User: The target is the Miro domain of mitochondrial Rho GTPase 1 from Yarrowia lipolytica.

Target sequence: NDVIRIVVCGDEGVGKSSLITSLIKDTYVPNIQKLLPPITIPKGFSSSPDAPLSTVIVDTQFSNSPAEAEHLHREIRQANVIWLVYSDHYSCERVSIFWLPYFRNLGVNLPIVLCANVFDDVDSWNSRDSERIISDEMIPILREFKEIESCIRVSAKLNHNINQAFYLCQKAVMH

Starting nanobody, numbered sequentially along the chain: QVQLQESGGGLVQAGGSLRLSCAASERVENVPFVGWYRQAPGKEREFVATINRSGSTLYADSVKGRFTISRDNAKNTVYLQMNSLKPEDTAVYYCAAVYFFDGLVYRYWGQGTQVTVSS

Structure prediction before any mutation:
């Protein structure tokens, strides 16, 4: 079965559902429900000729509920790639201290695309530094965690780099 | 594509020292970061130490204070000085050069050199 399954992970409030919606609608949509149902993107949706497969994007929710933890575990075990999202200093630290160790303890050995969702205003994003693909706080994480195949700064609010992040997830599977 | 050749591994007593070398086919000062990872039998490859283009270093907690990474730009070589070795340091040590392109992280590995620390 030639379907890529992307699981989107990260702390609550980092913008997982917003990133998925911005990808689908090619624009920012405010006030989105917190957990989207799985979304299938047919092959040919992306402008990249290197992504000939249908893709399922799985949104997730993380909480202390045992049922939600079990569901998250199941979705990760079925995935081909993890789209790991953070948005601020706290959630970035959680990537190193919780998320990456959590994936290792599951033993899934999936490629990971590390994504910083920057929720800046237009003026902040248009600065020379805001157009960089890799954020400086990512560098120590990349040095320590080899399972990270790609990294990118995006903005769901400004609809920047969303398609590129999706492409990196697909490429990580087909690589 | 960069090619990496490790050397300097061997058998050493606990408490002893070894110096690993990694000769690169490209200028090491131009690589975003270069470093050492290790893999013990039955375990995943783990981070040990890296040095970036500006000379900034980063170490795994388990080796801080005992291991030192450095580079010699004239010899195109990165070193790992390992002091106060412990049996748990026993592993195959791999040199890695890491590049970025278009969001992709390219990791190039050497063939590895065995380090065995006897008690």
């Amino acid at each position: 079965n030639d379907v890529i399954r992307i699981v989107v992970c990260g702390d609550e409030g980092v913008g997982k559902s917003s990133l998925i919606t911005s990808l689908i609608k090619d624009t920012y949509v405010p006030n989105i429900q917190k957990l989207l149902p799985p979304i299938t993107i047919p092959k040919g949706f992306s402008s990249s000729p290197d992504a000939p497969l249908s893709t399922v994007i799985v949104d997730t929710q993380f909480s202390n509920s045992p049922a939600e933890a079990e569901h998250l575990h199941r979705e990760i075990r079925q995935a081909n790639v993890i789209w790991l999202v953070y948005s601020d200093h706290y959630s970035c630290e959680r990537v190193s201290i919780f998320w990456l160790p959590y994936f290792r303890n599951l033993g899934v050995n999936l490629p990971i695309v590390l994504c910083a969702n920057v929720f800046d205003d237009v003026d902040s994003w248009n600065s020379r530094d805001s157009e960089r693909i890799i954020s400086d706080e990512m560098i120590p994480i990349l040095r320590e965690f080899k399972e990270i195949e790609s990294c990118i700064r995006v903005s769901a609010k400004l609809n920047h780099n969303i398609n590129q992040a999706f492409y990196l997830c697909q490429k990580a599977v087909m690589h | 594509q960069v090619q990496l050749q490790e050397s300097g591994g061997g058998l050493v007593q606990a408490g002893g020292s070894l110096r690993l070398s990694c000769a690169a086919s490209e200028r090491v000062e131009n690589v975003p970061f270069v470093g050492w990872y290790r893999q013990a039998p039955g375990k995943e490859r783990e981070f040990v130490a890296t040095i970036n283009r500006s000379g900034s270093t980063l170490y795994a907690d388990s080796v801080k204070g005992r291991f030192t990474i450095s580079r010699d730009n004239a010899k195109n070589t990165v070193y790992l000085q390992m002091n106060s070795l412990k049996p748990e340091d026993t592993a195959v040590y791999y040199c890695a050069a890491v590049y970025f392109f278009d969001g992709l992280v390219y990791r190039y590995w050497g063939q590895g050199t065995q380090v065995t620390v006897s008690s």

Advisor: Every structure and effect described here comes from computational prediction, not measurement.

User: The binder's Phe33 rests on target Leu142 and Arg143, and its Gly103 forms a backbone hydrogen bond with target Cys151. Would F33D/G103L strengthen the predicted grip?

Advisor: No, the modelled grip is far weaker, with no reliable pose. Burying a charge or crowding the backbone pairing could each be responsible.

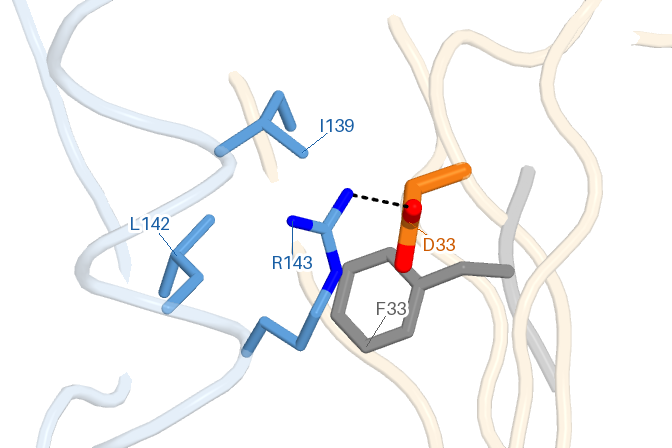
F33D beside target Ile139, Leu142 and Arg143, with the old side chain gray, the new one orange and target residues blue. Dashes in these pictures mark polar contacts in a single prediction; a bond that most other predictions lack is treated as absent in the text.

User: The binder's Ile51 grazes target Arg143, while its Arg107 hydrogen-bonds to the backbone of target Leu142, Phe145, Lys146 and Ile148. Does I51Y/R107I reduce predicted affinity?

Advisor: Yes, computed affinity falls sharply, and the binder's placement becomes uncertain. Isoleucine's side chain cannot donate those hydrogen bonds, a likely cause, though Tyr51 may contribute.

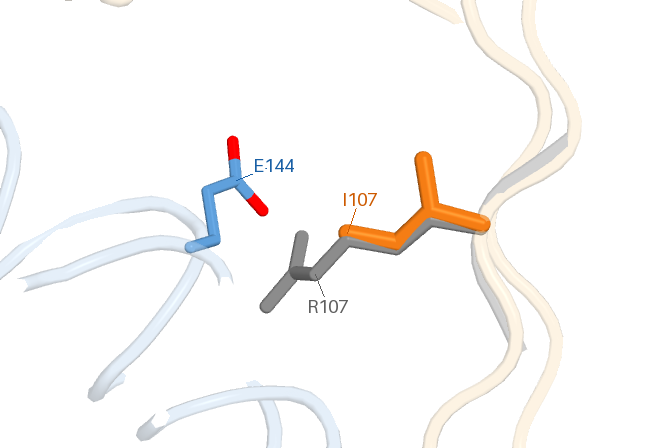
R107I with target Glu144, the old binder overlaid on the new pose.

User: The binder's Asn52 grazes target Arg143; its Val105 touches target Leu142, Glu149 and Ser150, pairing backbones with Glu149. Is modelled binding preserved in the N52Y/V105L variant?

Advisor: Preserved and greatly improved in the prediction, making this the baseline. The pose shifts: Leu105 pairs backbones with target Cys151 and touches Ser135, Met138, Ile139 and Leu142. Binder Tyr52 lies against target Arg143, which loses its hydrogen bonds to binder Thr50, and binder Tyr106 reaches target Ser150 and Leu168. Leucine plausibly fills the hydrophobic patch better, but either replacement could drive the gain.

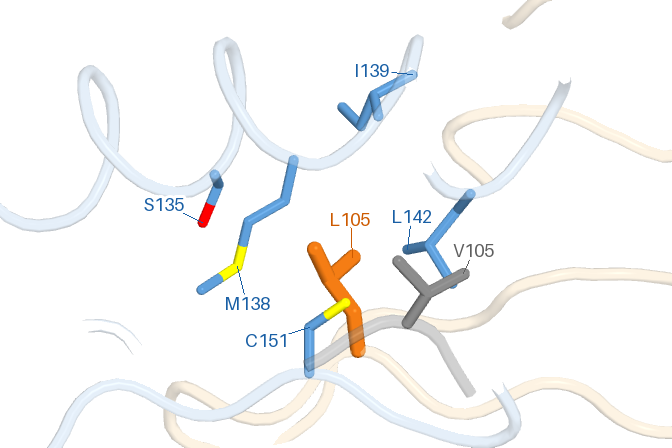
V105L with target Met138, Ile139, Leu142 and Cys151, the old binder overlaid on the new pose.

User: The binder's Pro32 touches target Ile139, and its Phe100 touches target Glu131 and Ser135. Would P32Y/F100K strengthen the modelled grip?

Advisor: No, predicted binding stays roughly level, so the baseline stands. Both new side chains reach target Ile134, and Lys100 forms a salt bridge with Glu131. Binder Arg45 leaves target Lys146, perhaps offsetting this.

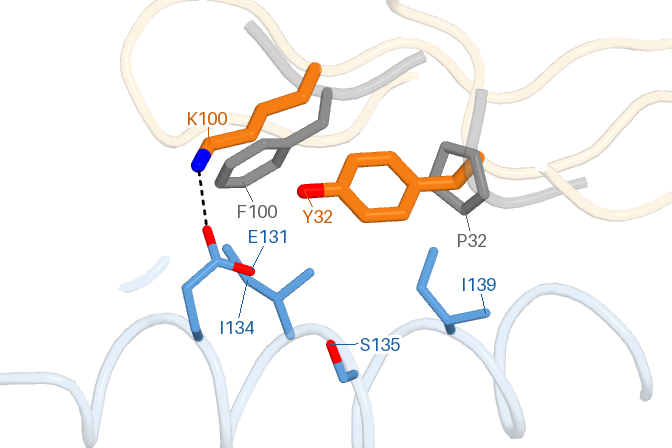
P32Y/F100K with target Glu131, Ile134, Ser135 and Ile139.

User: In the binder's CDR3, Asp102 skims target Glu131, and Leu104 sits on target Ile152 and Leu168. Does D102R/L104F reduce predicted affinity?

Advisor: Yes, affinity is expected to decrease. Arg102 remains peripheral and Phe104 adds target Gln164, but binder Tyr37 and Tyr52 lose target Lys146 and Arg143, respectively. The bulkier ring may unsettle the fit.

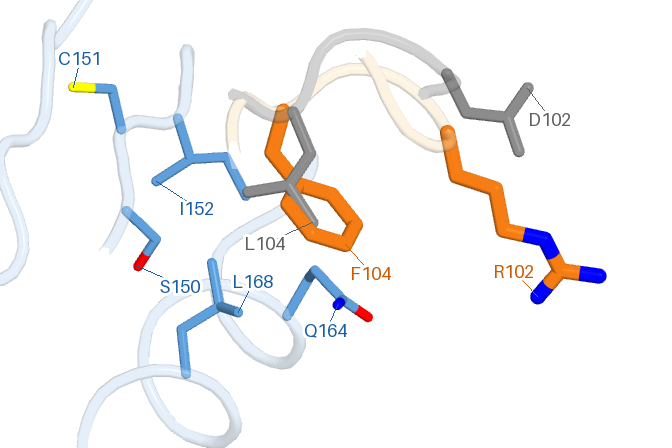
D102R/L104F with target Ile152, Gln164 and Leu168.

User: The binder's Phe33 covers target Ile139, Leu142 and Arg143; its Leu104 meets target Ile152 and Leu168. Is modelled binding preserved with F33S/L104I?

Advisor: No, predicted binding is greatly reduced. Ile104 keeps leucine's partners, whereas Ser33 only brushes Ile139. That suggests the target helix needs the ring's hydrophobic cover, although F33S is not tested alone.

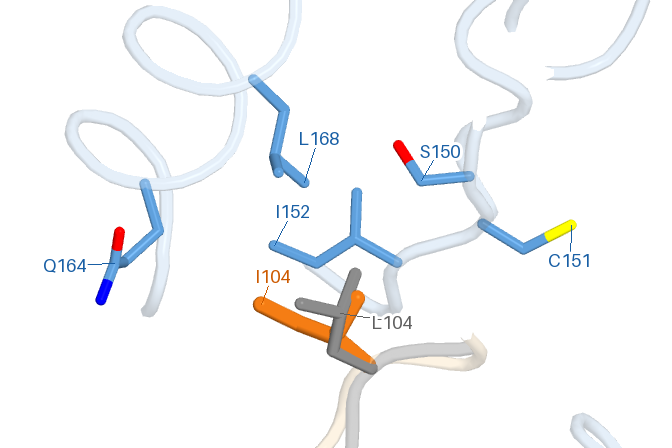
L104I with target Ile152, Gln164 and Leu168.

User: The binder's Leu58 leans on target Arg143, and its Phe100 on target Glu131 and Ser135. Would L58E/F100L strengthen the predicted grip?

Advisor: Yes, modelled binding strengthens, and this becomes the baseline. Glu58, in CDR2, keeps the contact with Arg143 and adds a salt bridge, while Leu100 hardly reaches Ser135. Charge pairing is a plausible reason, though the replacements are not separated.

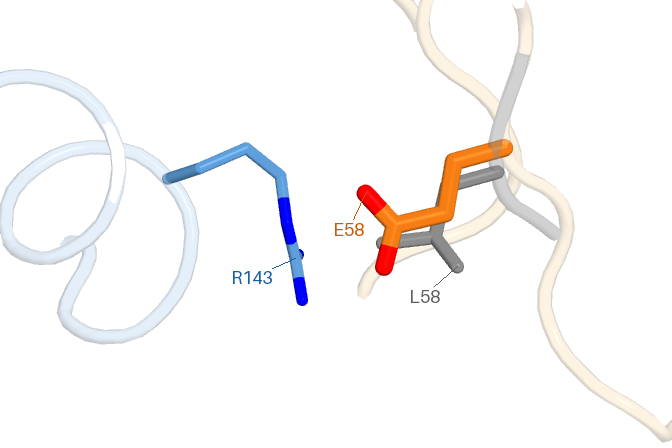
L58E with target Arg143.

User: The binder's Tyr106 hydrogen-bonds to target Glu149 and touches Ser150, Leu168 and Lys171; its Arg107 holds the target backbone around Phe145. Does Y106H/R107W reduce computed affinity?

Advisor: Yes, predicted affinity drops steeply, leaving no dependable pose. Tryptophan probably cannot reproduce arginine's fan of hydrogen bonds, and histidine may add to the loss.

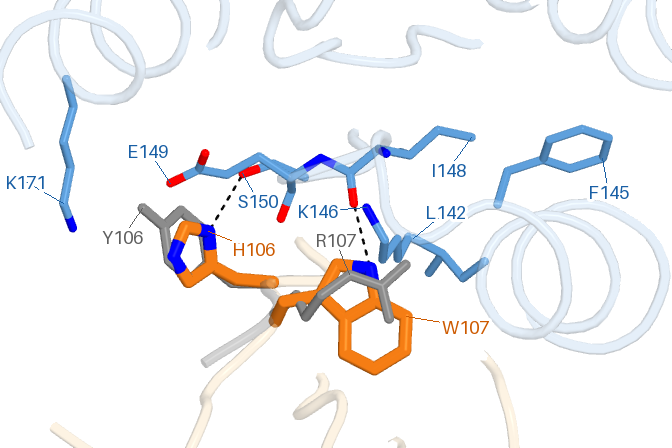
Y106H/R107W with target Leu142, Phe145, Lys146, Glu149 and Lys171.

User: Starting from those same contacts, is modelled binding preserved in the Y106Q/R107F variant?

Advisor: No, it is predicted to be far weaker, and the pose is unreliable. Phenylalanine's ring offers backbone carbonyls no hydrogen-bond donor, which likely matters here.

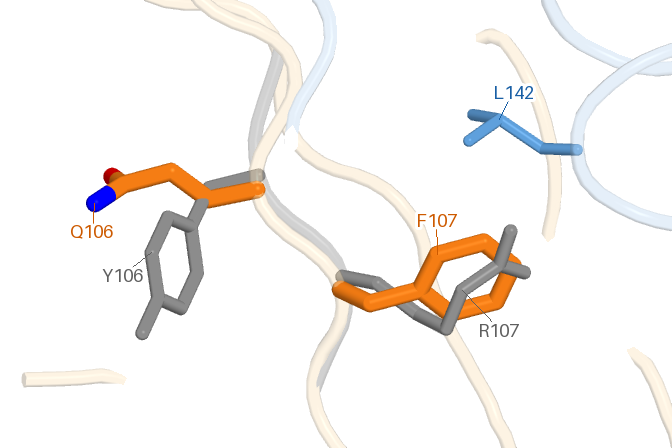
Y106Q/R107F with target Leu142, the old binder overlaid on the new pose.

User: The binder's Glu58 pairs with target Arg143, and its Arg107 holds the target loop. Would E58Q/R107W strengthen the predicted grip?

Advisor: No, the computed grip weakens severely, with no trustworthy placement. Removing both charges presumably costs the salt bridge and the loop's hydrogen bonds together.

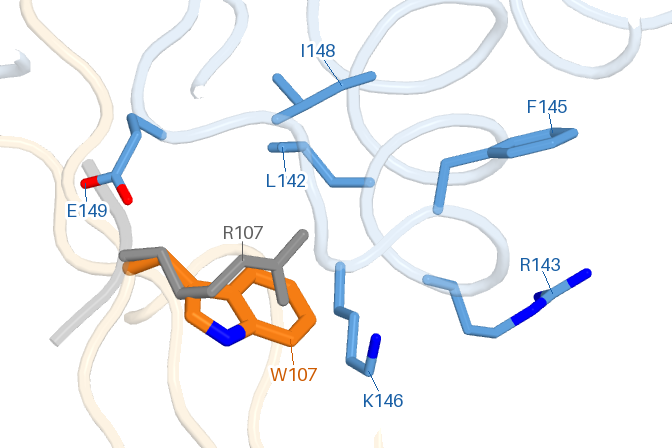
R107W with target Leu142, Phe145, Lys146 and Ile148.

User: The binder's Leu105 nestles against target Met138, Ile139 and Leu142; its Tyr106 touches target Glu149, Ser150, Leu168 and Lys171. Does L105Q/Y106E reduce predicted affinity?

Advisor: Yes, modelled affinity decreases. Gln105 hydrogen-bonds to the backbone of target Ser135 but loses Met138 and Ile139. Glu106 forms a salt bridge with Lys171 but leaves Glu149 and Leu168. The polar gains apparently fail to repay the lost hydrophobic contact.

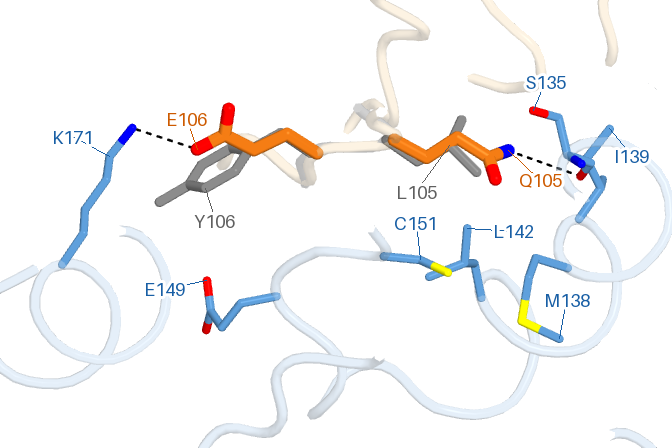
L105Q/Y106E with target Ser135, Met138, Ile139 and Lys171.

User: The binder's Pro32 touches target Ile139, and its Leu104 touches target Leu168. Is modelled binding preserved with P32E/L104I?

Advisor: Preserved and slightly improved in the prediction, so this becomes the baseline. Glu32 stays on Ile139, Ile104 meets target Ile152 and Gln164 instead, and binder Tyr106 releases target Glu149. These contacts do not clearly explain the small gain.

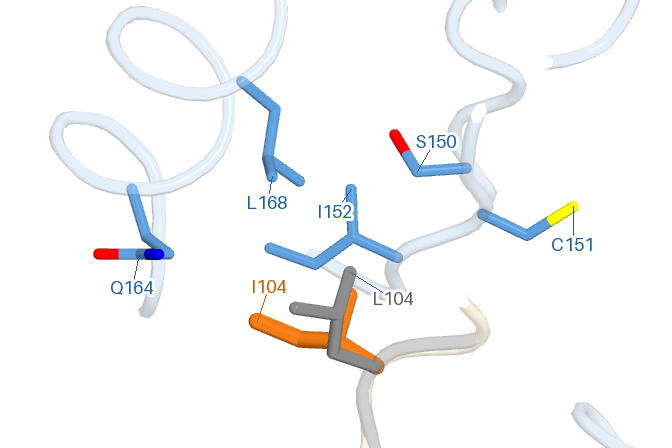
L104I with target Ile152, Gln164 and Leu168.

User: The binder's Thr50 contacts target Arg143, and its Tyr106 contacts target Leu168. Would T50A/Y106H strengthen the modelled grip?

Advisor: No, predicted binding hardly moves, and the baseline stays. Ala50 still meets Arg143, while His106 only skims the target. Neither old side chain seems essential, which points toward arginine's loss as the main problem in Y106H/R107W.

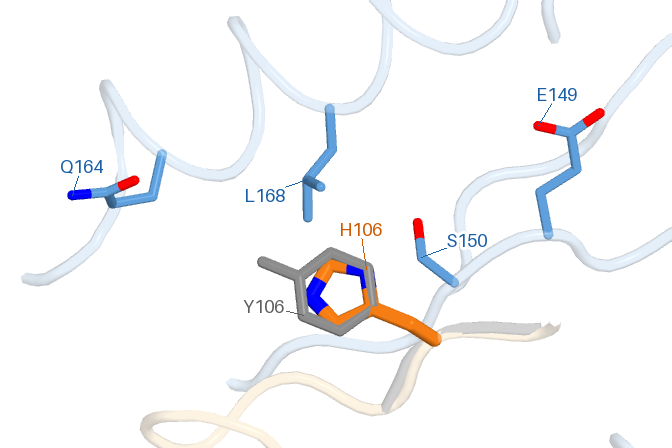
Y106H with target Glu149, Ser150 and Leu168.

User: The binder's Glu58 bridges to target Arg143, and its Arg107 bonds to the target loop's backbone. Does E58Y/R107E reduce predicted affinity?

Advisor: Yes, computed affinity falls greatly, and no pose is convincing. Glu107 probably repels the carbonyls that arginine satisfies, and Tyr58 cannot keep the salt bridge.

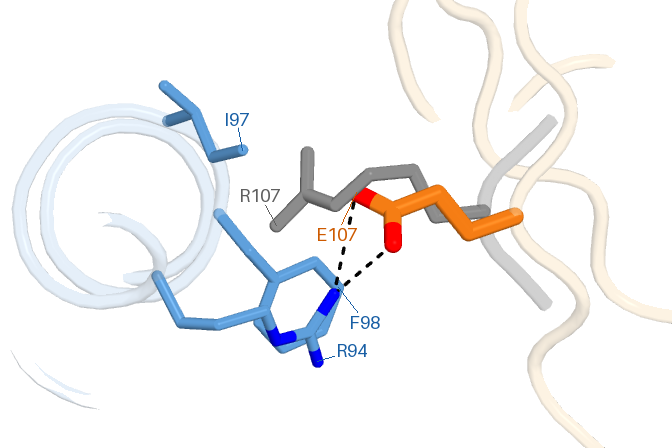
R107E with target Arg94, Ile97 and Phe98, the old binder overlaid on the new pose.

User: The binder's Glu32 touches target Ile139; its Leu105 touches target Met138, Ile139, Leu142 and Cys151. Is modelled binding preserved with E32I/L105M?

Advisor: No, it is predicted to decline. Ile32 keeps Ile139, while Met105 trades that contact for target Ser135. Branched leucine may fit better than flexible methionine, though Ile32 could share the blame.

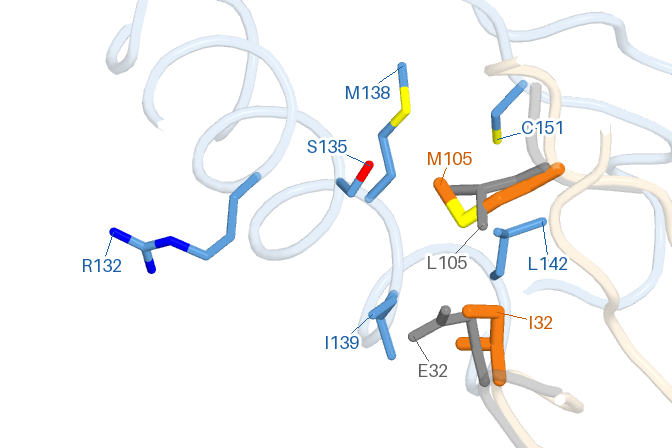
E32I/L105M with target Ser135, Met138, Ile139 and Leu142.

User: The binder's Asn30 and Val31, in CDR1, make no consistent target contact. Would N30D/V31A strengthen the predicted grip?

Advisor: No, computed binding stays about the same, and the baseline is kept. Neither new residue engages the target steadily, which probably explains the indifference.

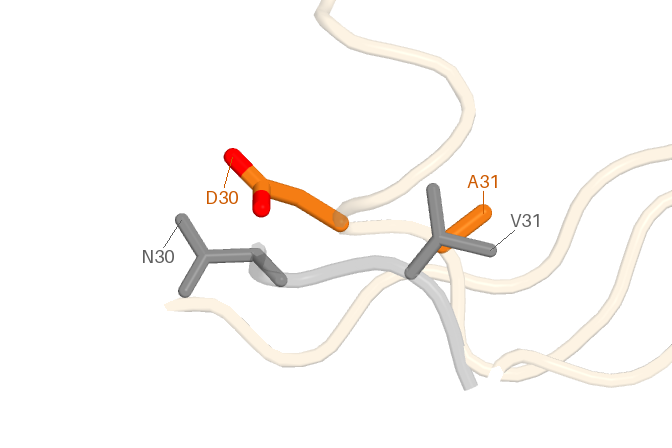
N30D/V31A, with no target residue near enough to draw.

User: Which variant is best overall, and what does this target want?

Advisor: The best carries P32E/N52Y/L58E/F100L/L104I/V105L. Its modelled interface is confident, and it is predicted to bind far better than the start.

Final sequence: QVQLQESGGGLVQAGGSLRLSCAASERVENVEFVGWYRQAPGKEREFVATIYRSGSTEYADSVKGRFTISRDNAKNTVYLQMNSLKPEDTAVYYCAAVYLFDGILYRYWGQGTQVTVSS

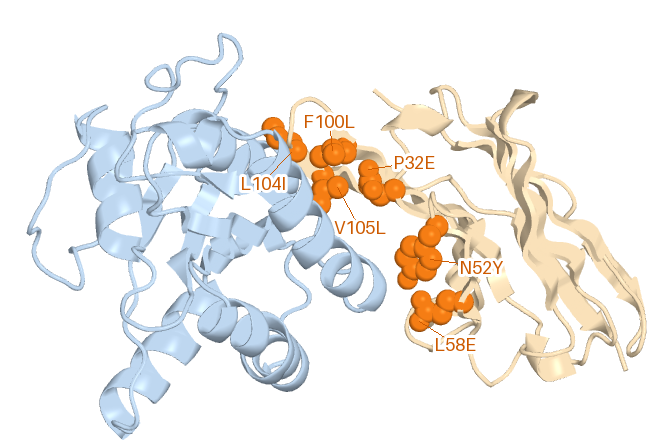
The final complex, target pale blue and binder pale orange, with side chains that differ from the start as orange spheres.

The predictions favor arginine at binder position 107, donating hydrogen bonds to the backbone of target Leu142, Phe145, Lys146 and Ile148. They favor hydrophobic cover for the adjoining target helix, from binder Phe33 and Leu105, with the latter pairing backbones with target Cys151. Around target Arg143, they prefer binder Glu58 as a charge partner and Tyr52 as an aromatic surface, and near target Ile152 an aliphatic residue at binder position 104.

Because replacements come in pairs, these individual roles are inferences. Binder positions 30, 31, 32, 50, 100 and 106 appear to tolerate some change. The predictions argue against replacing Arg107, putting a small polar or charged residue at 33, or exchanging Leu105 for glutamine or methionine.